Student: The target is a plasmid stabilisation system protein from Capnocytophaga. Its site is mostly helical, with some loop residues, and its partner is a 75-residue minibinder.

Target: MIHRQAEIDLEEIVVYYNKIRENLGFEVYEEIYSYIQEIKSRPFSFRKEIEQVRVCFTKRFHFGIYFLIVEELSKIWIIGAINAKEDPNKLLRRLTIINIPQK

Starting binder: MTLQEQKNAVQREMFDTKIGLRKEGEALAAKAGSPEEGWRIKEAYHAVPMEVREILQAEPKRLSALIAEEEAANQ

Modelled complex:
């Protein structure tokens, strides 16, 4: 499951990188998507970054993929795809607006 | 048109559609009578129906497989 704000992150990444080089944003997206599959397959193997939020860093484009494990639903919740080097406070702001499902 | 060009075109359409729906939802939410209604509008316009999402995501995956087959055949 991908949070609406994380979907916006991915869309903005695609737009940004496609302006740098045609179709480059799609390459960035594909790398991020491949790491999301790794998170889904082995979510506990990734370290906690802050409280219960875990992170997976992509290798080529250096994005942090931030997620929660929602044990009650037997799934992960992707909450952000953030390049922390560009805006170190973006993760903290994201945490203030995340609304974890009450089920 | 090459397989790679076909894949890029499908990806472009997928993202243009998602971004267009998001922006339409944002524009409608700006006119909402309450913050709660505005939030619901943005969720509805940004949530792509599962059937459509599966179709849009499946085609780039299929083209990637064909590209890999083409590259293997050329070695």
């Amino acid at each position: 499951m991908i949070h609406r704000q994380a979907e916006i992150d991915l869309e903005e990444i695609v737009v940004y990188y496609n302006k740098i080089r045609e179709n480059l944003g799609f390459e960035v997206y594909e790398e991020i998507y491949s790491y999301i599959q790794e998170i889904k397959s082995r979510p506990f193997s990734f370290r906690k970054e802050i409280e219960q939020v875990r992170v997976c860093f992509t290798k080529r484009f250096h994005f942090g993929i931030y997620f929660l494990i929602v044990e009650e639903l037997s799934k992960i919740w992707i909450i952000g795809a953030i390049n922390a080097k560009e805006d170190p406070n973006k993760l903290l702001r994201r945490l203030t607006i995340i609304n974890i499902p009450q089920k | 048109m090459t397989l790679q060009e076909q894949k890029n075109a499908v990806q472009r359409e997928m993202f243009d559609t998602k971004i267009g729906l998001r922006k339409e939802g944002e524009a409608l939410a700006a006119k909402a009578g309450s913050p709660e209604e505005g939030w619901r509008i943005k969720e509805a316009y940004h949530a792509v129906p599962m059937e459509v999402r599966e179709i849009l995501q499946a085609e780039p995956k299929r083209l990637s497989a064909l590209i890999a087959e083409e590259e293997a055949a050329n070695q």

Tutor: Every structure and binding outcome here is computed rather than measured. The best design so far is the parent sequence, and residues belong to the binder unless I assign them to the target.

Student: How does predicted affinity change with I19R, E43Y and H46D?

Tutor: It falls sharply. In the parent sequence, I19 rests against target E11, E43 forms a salt bridge with target R4, and H46 hydrogen-bonds to target E11. The mutant cannot be placed reliably. Losing the bridge and putting aspartate near target E7 and E11 may both hurt.

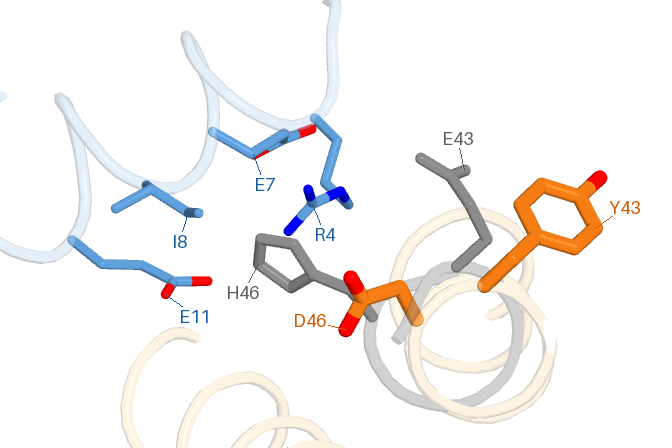
H46D and E43Y are overlaid on the parent pose near target R4, E7, I8 and E11, with old side chains gray, new ones orange and target residues blue. In every panel, a dashed line is a polar contact in that particular model; a bond that most other predictions lack is treated as absent in the text.

Student: How does Q11H, W39E and K61D compare with the parent sequence?

Tutor: This mutant probably outperforms it, and becomes the parent sequence. H11 keeps glutamine's contact with target F26 and hydrogen bond to target E30, adding packing against target Y29 and E30. W39 only grazed target R4, whereas E39 forms a salt bridge with it. D61 brushes target Y33, where K61 had no lasting contact. Packing and charge pairing could both contribute.

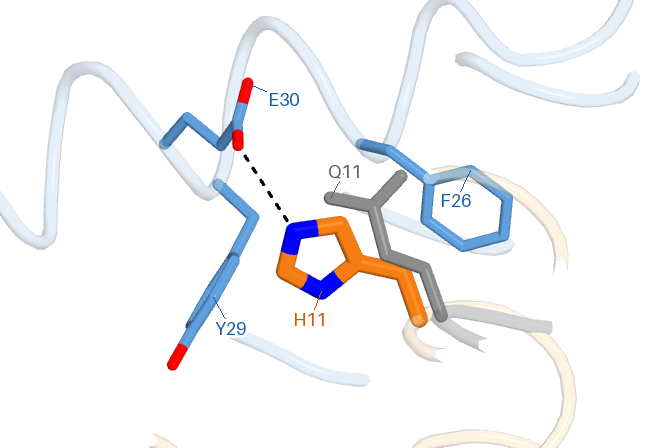
Q11H is shown beside target F26, Y29 and E30.

Student: True or false: a mutant with R12A, K18R and Q57Y binds about as well as the parent sequence?

Tutor: False; it is predicted to bind far worse. R12 hydrogen-bonds to target N23, K18 pairs with target E7 and E11, and Q57 hydrogen-bonds to target Y29. Alanine cannot replace arginine's bond, but without a dependable mutant structure, the blame stays unassigned.

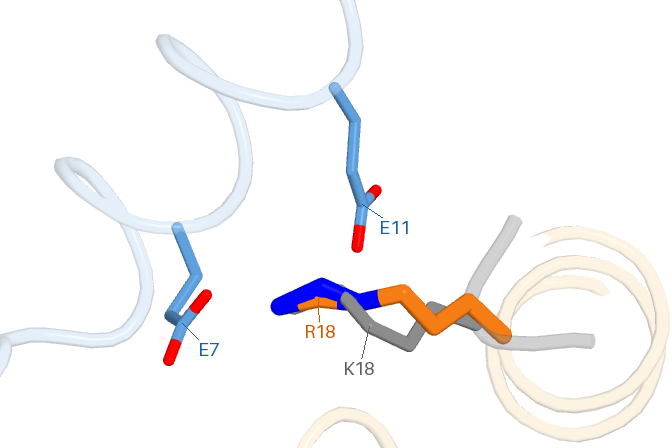
K18R is overlaid on the parent pose beside target E7 and E11.

Student: Does a mutant with R12F, K18R and R22F retain less affinity?

Tutor: Yes, far less is predicted, and its placement is uncertain. Phenylalanine can supply neither R12's hydrogen bond to target N23 nor R22's salt bridge to target E11. K18R keeps its charge, but its own effect is again unresolved.

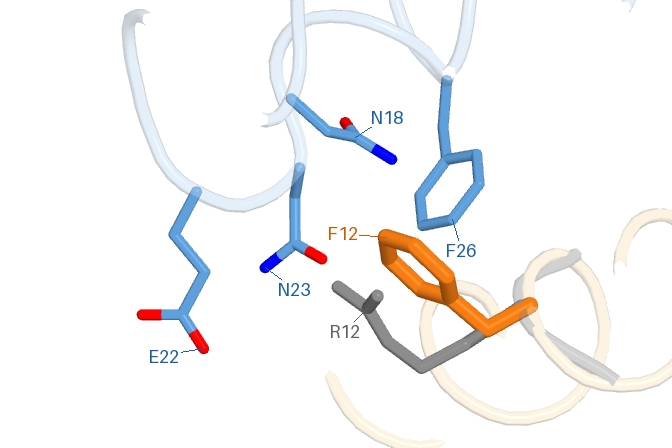
R12F is overlaid on the parent pose near target N18, E22, N23 and F26.

Student: Would I19E make a stronger or weaker binder?

Tutor: Much weaker, by prediction, with no convincing bound arrangement. I19, on the first helix, lies against target E11. Glutamate there probably trades packing for repulsion between acids.

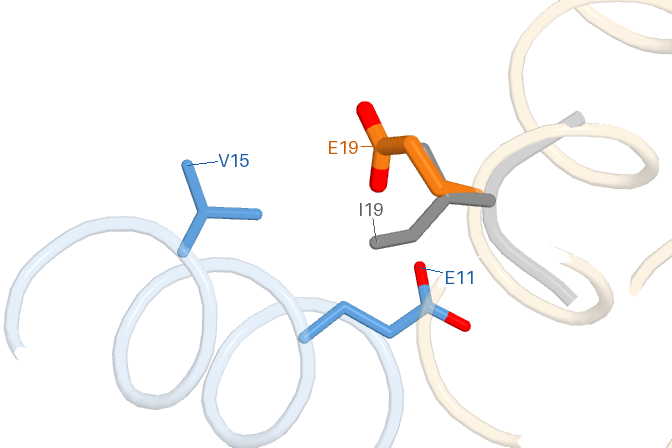
I19E is overlaid on the parent pose beside target E11 and V15.

Student: Does K42H give the target a stronger partner?

Tutor: No, a weaker one is predicted. K42 leans on target R4 despite their like charges. Histidine keeps that packing, but neighboring E43 loses its salt bridge to target R4, which may outweigh any relief from repulsion.

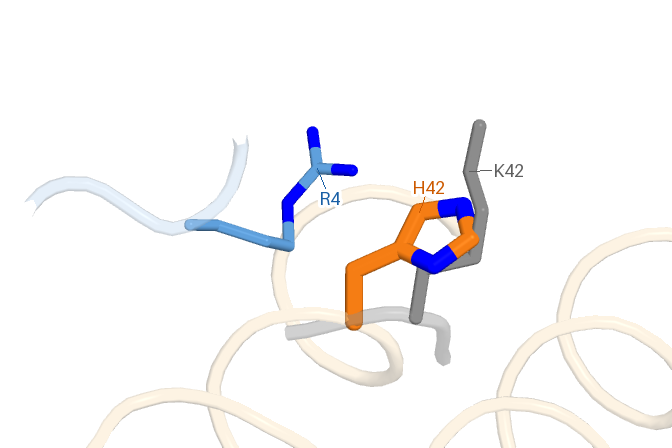
K42H is shown beside target R4.

Student: What happens to predicted affinity with H11S, F15L and M50V?

Tutor: It drops steeply, and no reliable complex emerges. H11 and F15 both cover target F26 and Y29, while M50 touches target M1. Smaller side chains may leave these surfaces poorly filled, though no single mutation is isolated.

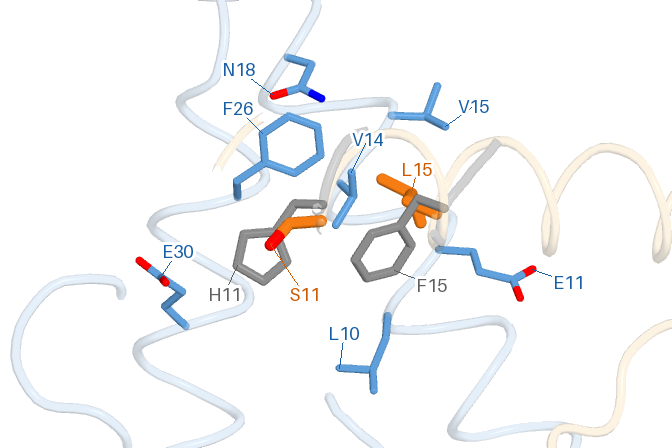
F15L and H11S are overlaid on the parent pose near target E11, V14, F26 and E30.

Student: How do you rate F15M with P49R?

Tutor: It probably outperforms the parent sequence by a wide margin, and takes its place. M15 keeps phenylalanine's contacts with target E11, V14 and F26, though not target Y29. P49, on the second helix, had no stable contact, whereas R49 forms a salt bridge with target E11. H46 shifts its hydrogen bonding from target E11 to the backbone of target I2 and R4. Removing proline may also steady the helix, but neither mutation can take sole credit.

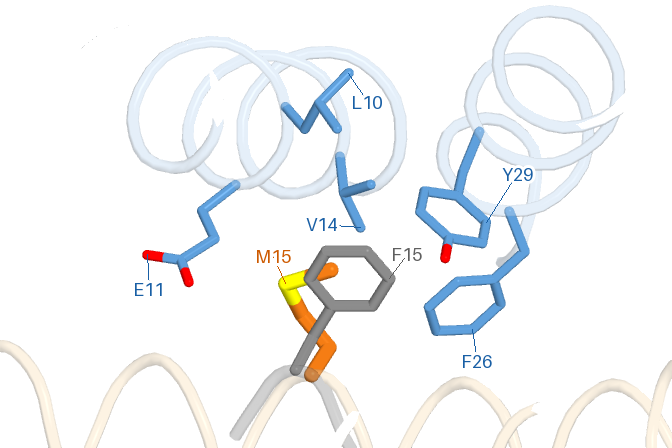
F15M is shown among target L10, E11, V14, F26 and Y29.

Student: True or false: R53Y leaves binding about equal?

Tutor: False; modelled binding is worse. R53's salt bridge with target E7 gives way to tyrosine packing and hydrogen bonding with target Y29. M14 loses its contact with that ring, and K18 its bridge to target E11. The new contacts apparently cannot repay the lost charge pairs.

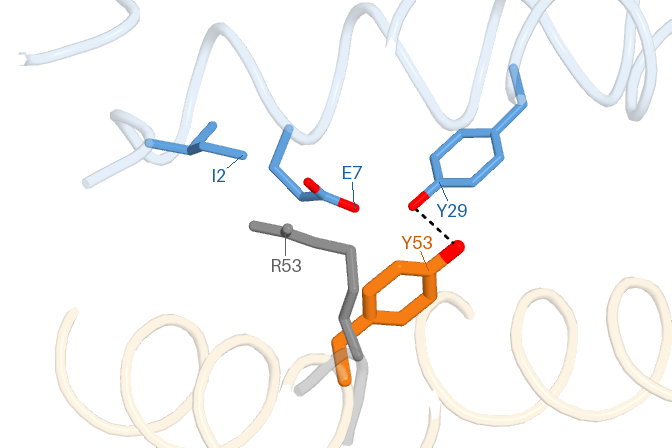
R53Y is shown with target I2, E7 and Y29.

Student: Does N8E with M15R retain less affinity than the parent sequence?

Tutor: Yes, much less is expected. N8 touches target N23, and M15 sits against target E11, V14 and F26. The mutant has no trustworthy placement, but arginine's charge plausibly suits that partly hydrophobic patch poorly.

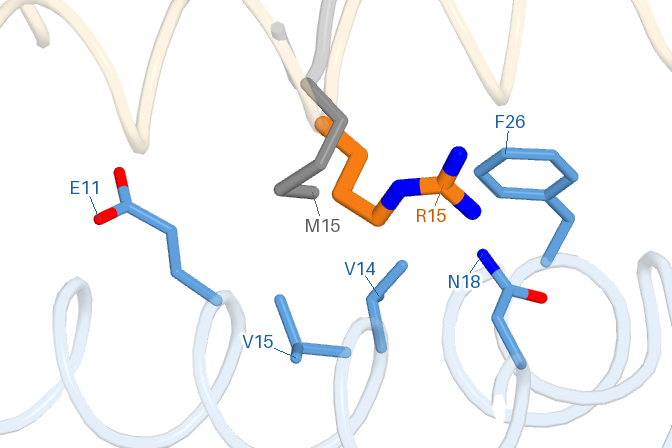
M15R is overlaid on the parent pose near target E11, V14 and F26.

Student: Is the binder stronger or weaker with K42A, E43R and H46F?

Tutor: Far weaker in the prediction. A42 scarcely reaches target R4, against which lysine packed, and R43 replaces a salt bridge to that arginine with a nearby like charge. F46 packs against target H3, R4 and E7 but lacks histidine's hydrogen bonds to the target backbone. Charge reversal is a plausible cause.

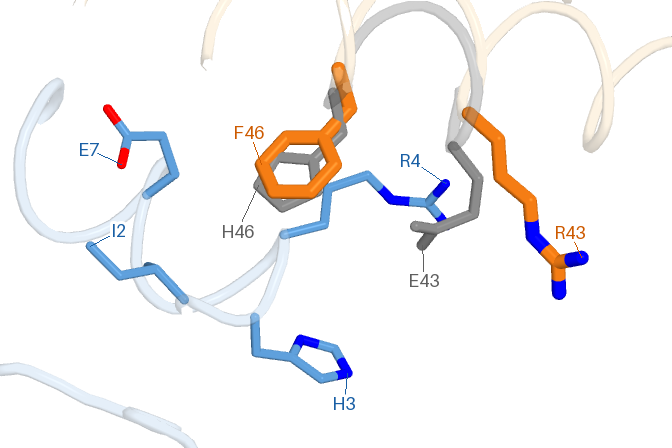
H46F and E43R are shown with target I2, H3, R4 and E7.

Student: Does H46F alone give the target a stronger partner?

Tutor: No, a roughly equivalent one is predicted, so the parent sequence keeps H46. Added packing against target I2 and H3 may offset the lost backbone hydrogen bonds. This suggests the previous loss depends on K42A, E43R or both.

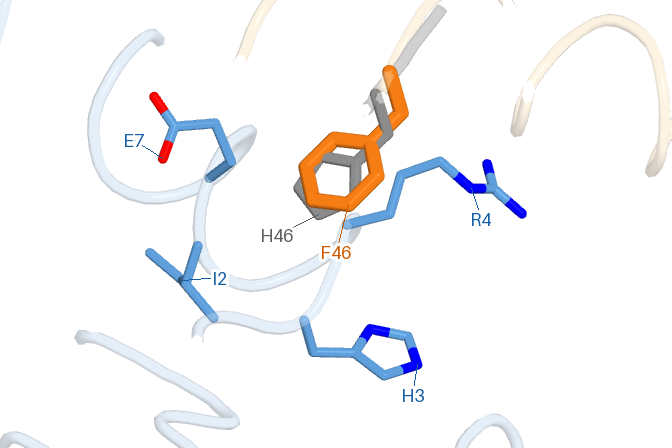
H46F is shown with target I2, H3, R4 and E7.

Student: How does predicted affinity respond to R22K?

Tutor: It falls a long way, leaving no credible bound pose. R22 lies against target I8 and forms a salt bridge with target E11. Lysine preserves the charge, so arginine's reach and broad hydrogen-bonding tip probably matter.

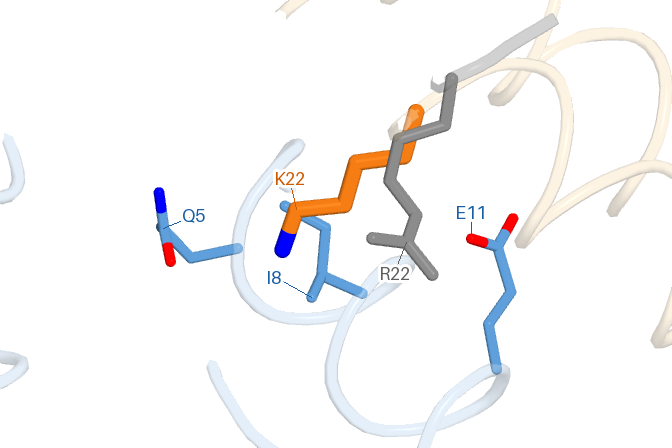
R22K is overlaid on the parent pose near target Q5, I8 and E11.

Student: How does a mutant with M14A, I19H and E43K compare?

Tutor: It probably underperforms the parent sequence badly, and its position is unresolved. M14 packs against target Y29, I19 against target E11, and E43 pairs with target R4. Reduced packing and another charge reversal at position 43 could each contribute.

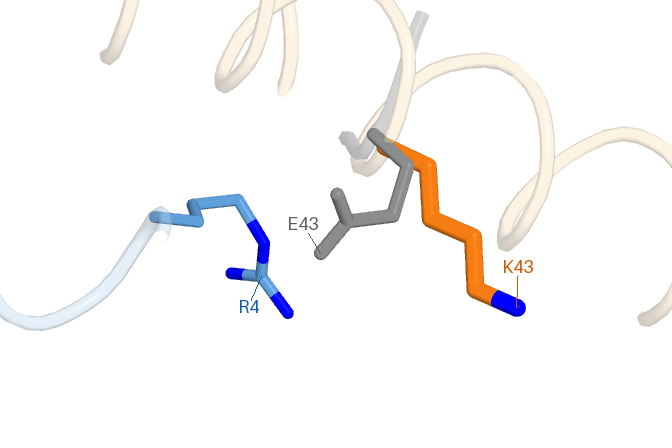
E43K is overlaid on the parent pose beside target R4.

Student: True or false: P60I and the parent sequence bind about equally?

Tutor: False; the mutant is predicted to bind better and becomes the parent sequence. P60 had no persistent contact, and I60 only skims target E30. Nearby Q57 gains packing against target Y29, while K7 loses packing against target E30. These contacts explain little; replacing proline may favor the second helix.

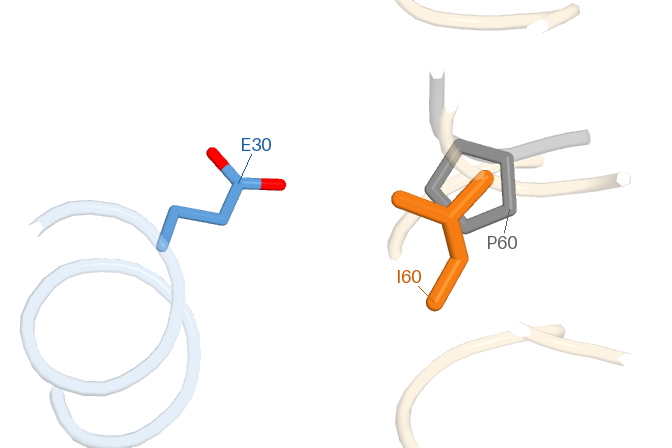
P60I is shown near target E30.

Student: Does M15R with D61E retain less affinity?

Tutor: Yes, computed affinity is far lower, with no well-defined complex. M15 packs against target E11 and V14, while D61 merely brushes target Y33. Both mutants carrying M15R fare poorly, making it the likelier cause, although it never appears alone.

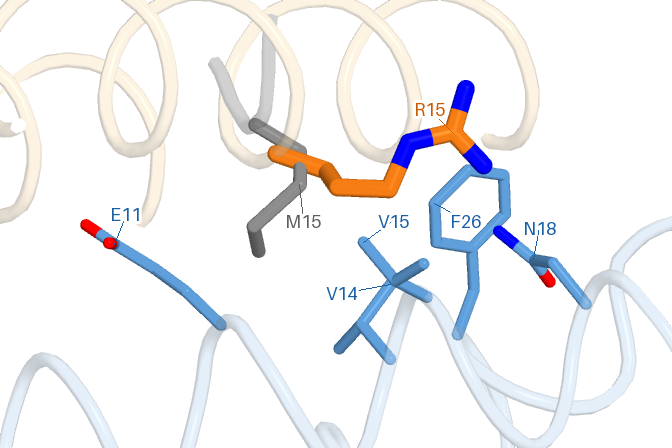
M15R is overlaid on the parent pose beside target E11, V14, V15, N18 and F26.

Student: Which design is best overall?

Tutor: The one carrying Q11H, F15M, W39E, P49R, P60I and K61D. It has a confidently modelled interface and is predicted to bind far better than the start.

Final binder: MTLQEQKNAVHREMMDTKIGLRKEGEALAAKAGSPEEGERIKEAYHAVRMEVREILQAEIDRLSALIAEEEAANQ

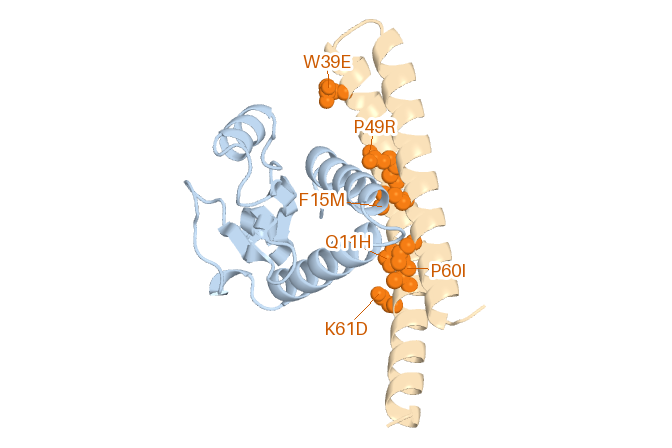
The final complex shows the target in pale blue and the binder in pale orange, with side chains that differ from the start as orange spheres.

Student: What does this target want from a binder?

Tutor: The predictions favor positive side chains facing target E7 and E11, supplied by K18, R22, R49 and R53, with arginine preferred to lysine at 22. Around target R4, they favor acidic E39 and E43 alongside K42's packing, while position 46 accepts histidine or phenylalanine.

They also favor H11 against target F26, Y29 and E30, and nonpolar packing from M14, M15 and I19. K7, R12 and Q57 keep polar links to target E30, N23 and Y29, respectively, though their separate worth is untested. The predictions argue against glutamate at 19, tyrosine at 53 and proline in the second helix, and, less certainly because other mutations accompany them, against arginine at 15, positive charge at 43 and aspartate at 46.